Engineer: The target is the bacterial phosphonate metabolism protein PhnG: MPALHTSDPHTEQHTERRRRWMGVLAKAAPDEVAAAWQRLAPKPAYELLRRPETGLVMVRGRTGGDGAPFNLGEMTVTRCSVRLEGGAVGHAWVAGRRADHAERAAVLDALMQDPARHAAVAPEIDRLEAAMATRRDRAAREAAATRVDFFTMVRGED

The starting design is a 65-residue minibinder: GLVMTAYFLDKDGKEISDTKNFVLTSVDPAATPDEDGDRAYFNATATNKKTGKTYKALLELKEEN

A model of the two together, with the target as the first chain:
């Protein structure tokens, strides 16, 4: 069972804030992350600690909570790790075969941890998060409208 | 190589031990690294295929030899 506690308050706050932006970066559309990347100026200098690598991973359940694993399916995951000039390290784990996305997400993660660059990058994270919310809200309105129109259409088509 | 382990959780966040009838029904693609960046966690949902009841799941992704 993963440990989910036992840190000082400052470490927990940093982990929680980082979890937010990493989640945003992983969920954002690849073209939106690419656009955020294009708006960065100057582009950061960085090196690859772990080049983008895609793998197929078995998802295993545990019998009895402690027993032998059993197969729940498979998932494609891409990972990347970078280090900025200046030392900040970023990581990305992204579902799917998404090499460019994972690399950009890892760099953006590192920039968010860099005190000199955080303020310039945070608005890009906010923009990505807002785009996600807009997509969910539009989908919810369209689903609601479709249910009403579909229900009416089906009855009219009878 | 990479290994992903599913932990199924009750409403209180405690691991459920009897999960033989569980299937994953969705996986949130947002991964969260642990403190050291050595692991990643995905939130997911599961269904007990016998009862239809849904549960939260946590998928832990890490490197193993």
């Amino acid at each position: 069972m993963p440990a989910l506690h036992t840190s000082d308050p400052h470490t927990e706050q940093h982990t929680e804030r980082r979890r937010r932006w990493m989640g945003v970066l992983a969920k954002a559309a690849p073209d939106e992350v690419a656009a955020a990347w294009q708006r960065l100026a100057p582009k950061p200098a960085y090196e690859l600690l772990r080049r983008p690598e895609t793998g197929l991973v078995m998802v295993r359940g545990r019998t009895g909570g402690d027993g032998a694993p059993f197969n729940l399916g498979e998932m494609t995951v891409t990972r990347c790790s970078v280090r900025l000039e200046g030392g900040a390290v970023g990581h990305a784990w992204v579902a799917g075969r998404r090499a460019d996305h994972a690399e950009r997400a890892a760099v953006l993660d590192a920039l968010m941890q860099d005190p000199a660059r955080h303020a310039a990058v945070a608005p890009e994270i906010d923009r990505l998060e807002a785009a996600m919310a807009t997509r969910r809200d539009r989908a919810a309105r369209e689903a609601a409208a479709t249910r009403v129109d579909f229900f009416t259409m089906v009855r009219g088509e009878d | 190589g990479l290994v992903m382990t599913a932990y199924f959780l009750d409403k209180d966040g405690k691991e459920i031990s009897d999960t033989k009838n569980f299937v994953l029904t969705s996986v949130d693609p947002a991964a969260t690294p642990d403190e050291d960046g050595d692991r990643a966690y995905f939130n997911a949902t599961a269904t007990n295929k016998k009862t239809g009841k849904t549960y939260k799941a946590l998928l832990e992704l890490k490197e193993e030899n």

Where does it sit?

Analyst: Structures and binding effects here all come from evaluating modelled interfaces, not from measurement. The binder lies across a target sheet bearing Val57, Val59, Met75, Val77 and Trp93, and its first strand makes backbone hydrogen bonds with target Arg60. A binder loop reaches the helix carrying target Met22 and Lys27. This design is our initial baseline.

Engineer: What happens with valine in place of the binder's Ala6, aspartate in place of Glu15 and leucine in place of Ala40?

Analyst: The combination is predicted to weaken binding greatly. In the baseline, Ala6 bonds through its backbone to target Arg60, Glu15 forms a salt bridge with target Arg62, and Ala40 rests against target Trp93. Larger residues might crowd the alanine sites, and aspartate has less reach, but no reliable pose emerges to distinguish these possibilities.

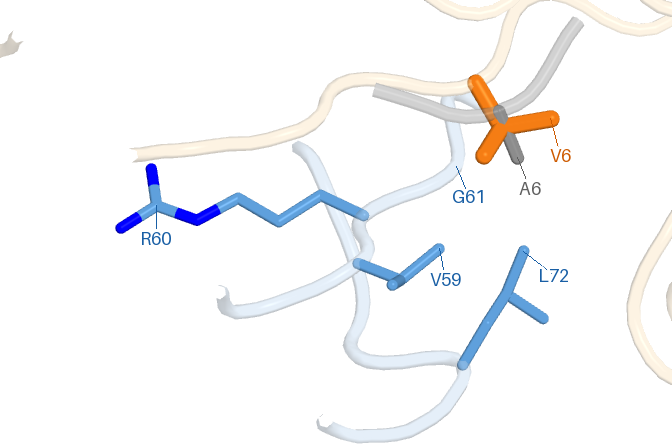
Valine (orange) in place of Ala6 (gray), with target Val59, Arg60, Gly61 and Leu72 in blue. The close-ups each come from a single predicted structure, whose polar contacts are dashed; some don't hold up in repeat predictions, and the text doesn't count them.

Engineer: And arginine in place of Tyr7, with glutamine in place of Glu15?

Analyst: That is expected to reduce affinity. Both original residues engage target Arg62, while neither replacement keeps a consistent contact, and binder Thr5 loses that arginine too. Removing a negative charge and adding a positive one probably makes this patch less welcoming to it.

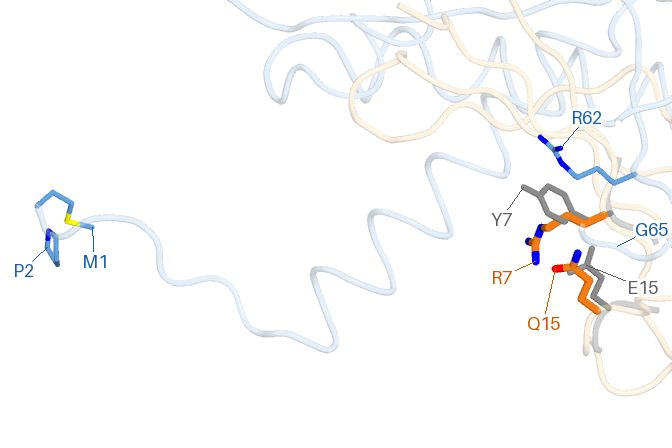
Arginine in place of Tyr7 and glutamine in place of Glu15, with target Arg62 and Gly65.

Engineer: What about just asparagine in place of Glu15?

Analyst: On its own, it is predicted to weaken binding. The short, neutral amide lies against target Gly65 instead of pairing with Arg62. The binder moves, and its Tyr7 also leaves Arg62, suggesting that the salt bridge helps hold this edge in position.

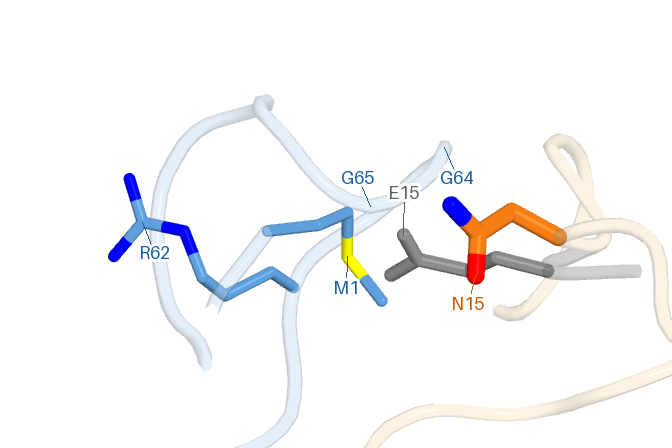
Asparagine in place of Glu15, with target Arg62, Gly64 and Gly65.

Engineer: How does a design fare with alanine in place of Leu2, proline in place of Glu15 and alanine in place of Asp36?

Analyst: It is expected to reduce affinity, and its placement is uncertain. Leu2, on the first strand, covers target Val57 and Trp93 in the baseline, whereas Asp36 only grazes target His91. Alanine offers less nonpolar surface and proline cannot make a salt bridge, so either loss could matter.

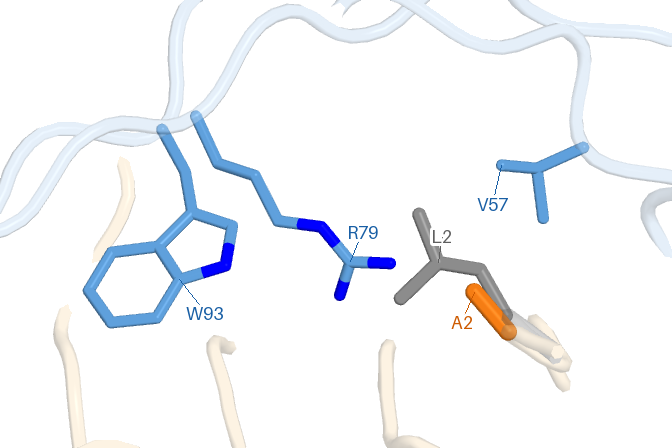
Alanine in place of Leu2, with target Val57, Arg79 and Trp93.

Engineer: On the fourth strand, what does glutamine in place of Glu63 do?

Analyst: The substitution is predicted to weaken binding. Glu63 makes a salt bridge with target Arg79, while glutamine merely brushes target Arg50. Since the two side chains are similar in size, the charge is probably what counts.

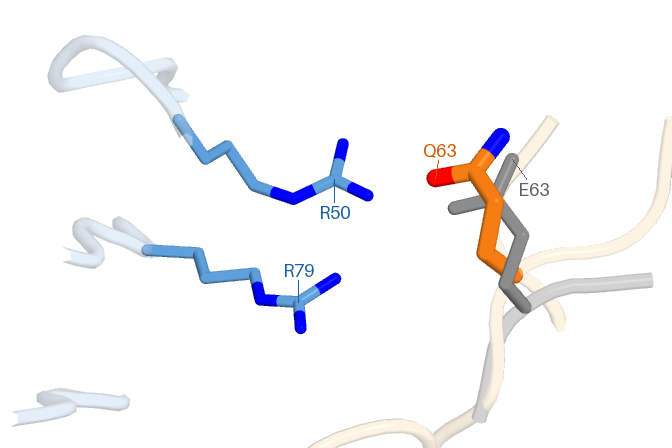
Glutamine in place of Glu63, with target Arg50 and Arg79.

Engineer: Suppose we take valine in place of Leu2 and glutamate in place of Leu61.

Analyst: Together they are expected to reduce affinity sharply, with no dependable pose. Both leucines lie against target Val57 and Trp93, and Leu61 also meets target Val77. Shortening one and charging the other plausibly undermines this hydrophobic cluster, though their effects can't be separated.

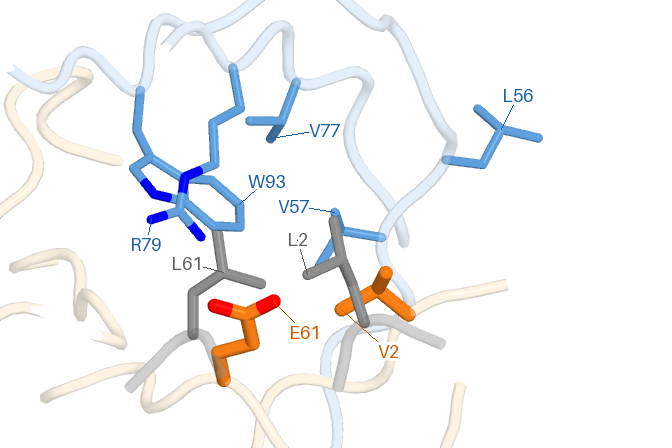
Valine in place of Leu2 and glutamate in place of Leu61, with target Val57, Val77 and Trp93.

Engineer: And phenylalanine in place of Met4, on the first strand?

Analyst: That is predicted to weaken binding severely. Met4 fits against target Val59 and Met75 while its backbone bonds to target Arg60. A rigid ring may not fit where flexible methionine does, but the model settles on no convincing arrangement to confirm that.

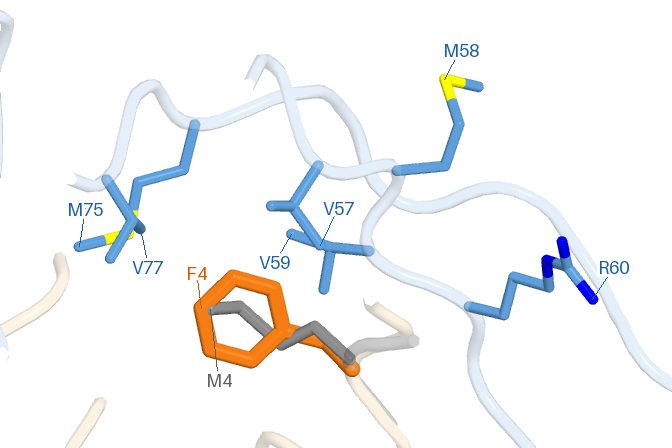
Phenylalanine in place of Met4, with target Val57, Val59, Arg60 and Met75.

Engineer: How about tryptophan in place of Leu2?

Analyst: This is expected to enhance affinity. Tryptophan keeps leucine's contacts with target Val57 and Trp93 and extends to Glu53, Thr54, Gly55 and Arg79. Its broad ring seems to cover surface that leucine leaves open. The binder's Asp36 also gains a backbone hydrogen bond to target His91, as does its Gly37 to target Arg50 and Trp93. This design becomes the baseline.

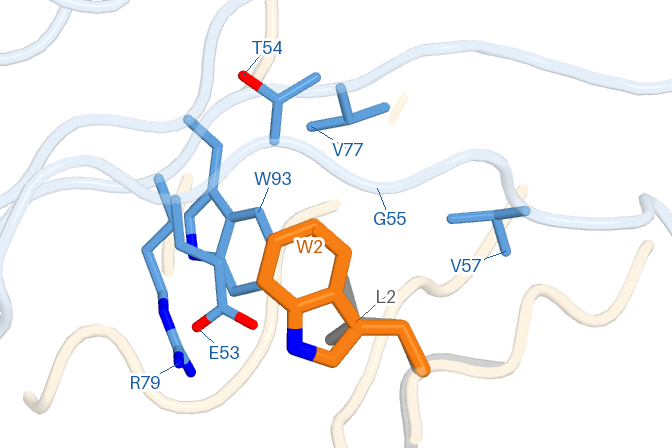
Tryptophan in place of Leu2, with target Glu53, Thr54, Gly55, Val57, Arg79 and Trp93.

Engineer: What comes of tyrosine in place of Asp36, glutamate in place of Asp38 and isoleucine in place of Leu61?

Analyst: Predicted binding is essentially unchanged, so the baseline stays. Tyrosine gives up the hydrogen bond to target His91, but glutamate preserves Asp38's salt bridge with target Arg50, and isoleucine still meets target Val77 and Trp93. Target Val57 loses binder residues 2 and 61 and picks up Met4. The conservative substitutions appear tolerated, although opposing effects could cancel.

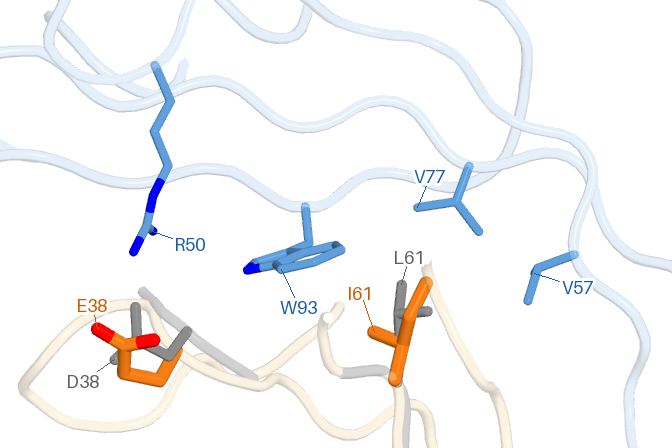
Isoleucine in place of Leu61 and glutamate in place of Asp38, with target Arg50, Val57, Val77 and Trp93.

Engineer: Take glutamate in place of Lys20, valine in place of Pro33 and asparagine in place of Asp38, all in loops.

Analyst: The set is predicted to strengthen binding, and it is carried into the baseline. Position 20 makes no lasting target contact either way. Valine sits against target Met22 and Trp93 as proline does, and asparagine trades the salt bridge with target Arg50 for a hydrogen bond. Binder Ala31 stops packing against Trp93. These contacts don't explain the gain.

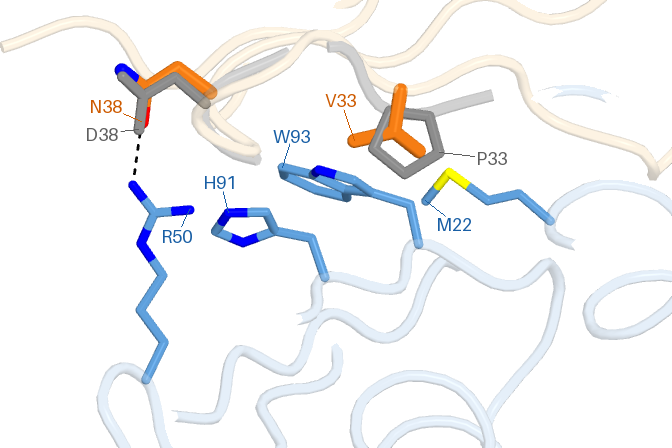
Valine in place of Pro33 and asparagine in place of Asp38, with target Met22, Arg50, His91 and Trp93.

Engineer: And glutamine in place of Asp28, with lysine in place of the binder's Thr54?

Analyst: The pair is expected to enhance affinity, giving a new baseline. Position 54 stays clear of the target, and glutamine gives up Asp28's salt bridge with target Lys27 for only glancing contact. Yet binder Pro29 and Ala30 gain backbone hydrogen bonds with target Ala95 and Ala26, respectively, while contacts with target Gly23 and Arg19 go. The loop may be better seated, though neither substitution can take sole credit.

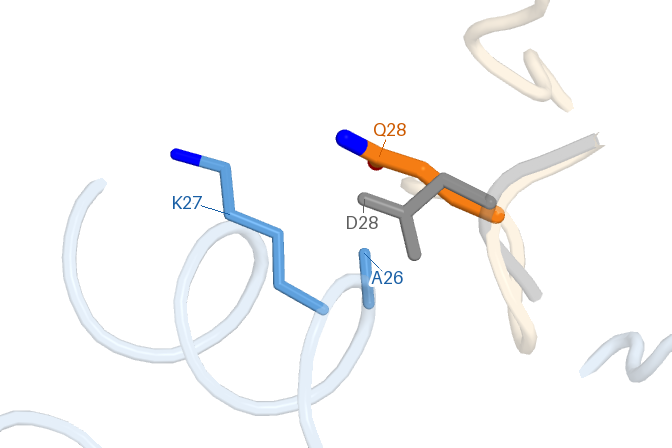
Glutamine in place of Asp28, with the old binder laid onto the new pose beside target Ala26 and Lys27.

Engineer: What does arginine in place of Leu61 do?

Analyst: It is predicted to weaken binding. Arginine keeps target Trp93 but loses Val77. The binder's first strand gains backbone bonds with target Met58, yet its Met4 comes away from target Val59 and Met75. A long, charged side chain apparently disturbs the packing that leucine supports.

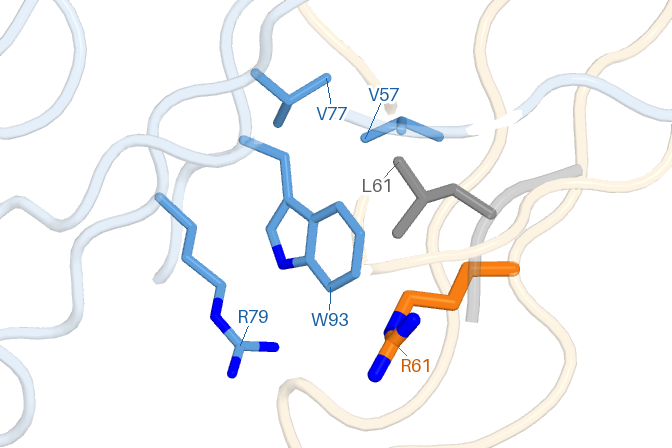
Arginine in place of Leu61, with target Val57, Val77, Arg79 and Trp93.

Engineer: And leucine in place of Glu35, in the loop?

Analyst: Here the substitution is expected to reduce affinity. Glu35 only skims target Arg18 and His91, and the leucine design adds a backbone hydrogen bond to Arg18. However, binder Pro29 and Ala30 lose their bonds with target Ala95 and Ala26, which may cost more.

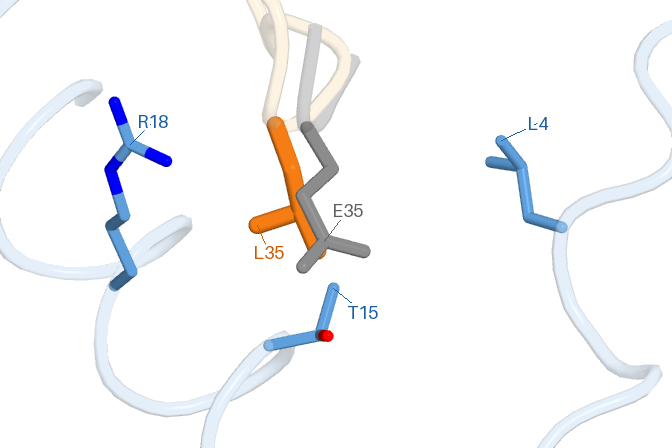
Leucine in place of Glu35, with target Leu4, Thr15 and Arg18.

Engineer: What about glutamate in place of Leu59, on the fourth strand?

Analyst: That is predicted to weaken binding substantially. Leucine has only light contact with target Val59 and Met75, and glutamate has no stable contact. The binder shifts, gaining backbone bonds along its first strand, but its Trp2 loses target Glu53 and Thr54, and its Met4 loses target Val59. A charge beside this nonpolar patch is probably hard to accommodate.

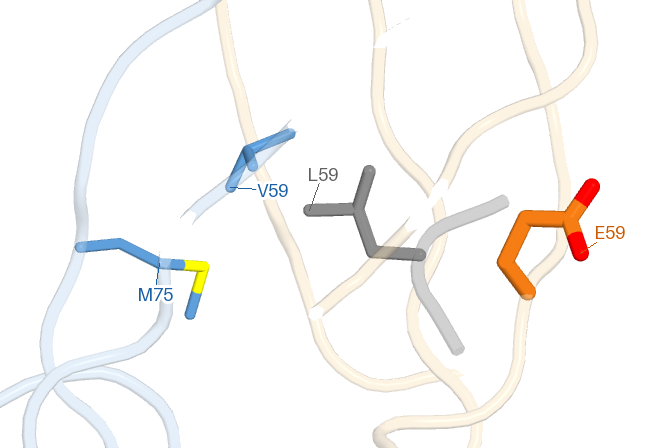
Glutamate in place of Leu59, with target Val59 and Met75.

Engineer: Consider leucine in place of Met4, leucine in place of Phe22 and histidine in place of Asp34.

Analyst: This design is expected to reduce affinity greatly. Leu4 retains methionine's contacts, Leu22 still grazes target Leu72, and histidine loses only a faint touch on target Arg18. Those local changes don't account for the drop. The pose does move, breaking binder Ala30's bond with target Ala26, but the responsible substitution is unclear.

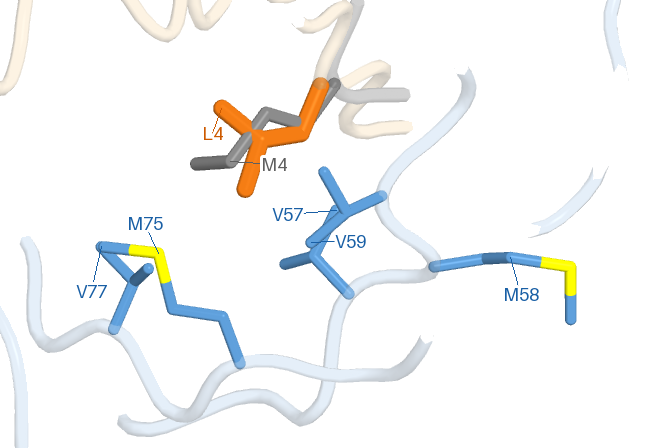
Leucine in place of Met4, with target Val57, Val59, Met75 and Val77.

Engineer: And phenylalanine in place of Glu15, leucine in place of Ala30 and tyrosine in place of Ala31?

Analyst: They are predicted to weaken binding by a wide margin. Phenylalanine lies on target Gly64, without the Arg62 salt bridge. The alanines' backbone bonds with target Ala26 and Trp93 vanish, and their replacements only brush the target helix. Binder Phe42 also leaves target Val77 and Trp93. Bulk may prise the loop away, though the lost charge could contribute.

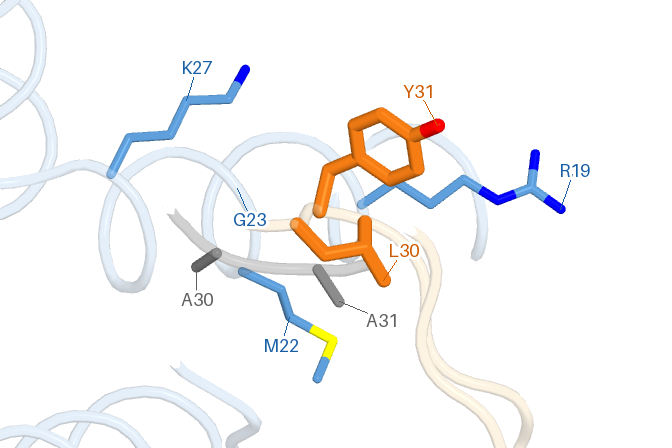
Leucine in place of Ala30 and tyrosine in place of Ala31, with the old binder laid onto the new pose beside target Arg19, Met22, Gly23 and Lys27.

Engineer: Which design is best overall?

Analyst: The baseline carrying Trp2, Glu20, Gln28, Val33, Asn38 and Lys54. It is predicted to bind far more strongly than the start, with a confidently modelled interface: GWVMTAYFLDKDGKEISDTENFVLTSVQPAATVDEDGNRAYFNATATNKKTGKKYKALLELKEEN

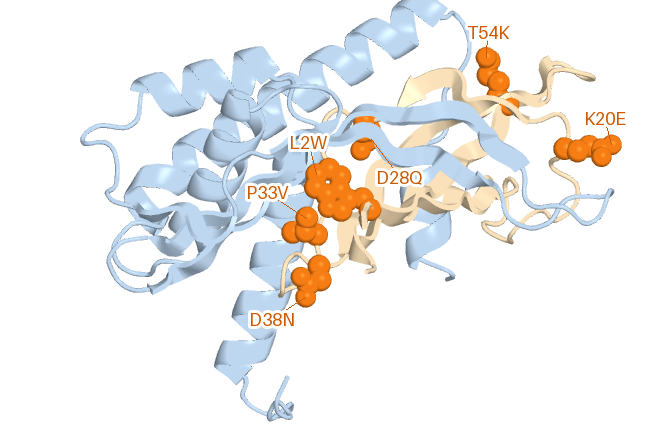
The whole final complex, with the target pale blue, the binder pale orange and side chains that differ from the start as orange spheres.

Engineer: So what does this target want from a binder?

Analyst: The predictions favor hydrophobic cover over the target's sheet: tryptophan at binder position 2, methionine at 4, and nonpolar residues at 59 and 61, with Phe42 alongside. They favor binder Glu15 and Glu63 opposite target Arg62 and Arg79, although designs that surrender salt bridges at binder positions 28 and 38 can still improve. They also favor a close-fitting loop at binder positions 29 to 31 that bonds through its backbone, probably helped by small residues at 30 and 31. They disfavor charge at 59 or 61, phenylalanine at 4, and neutral replacements at 15 or 63.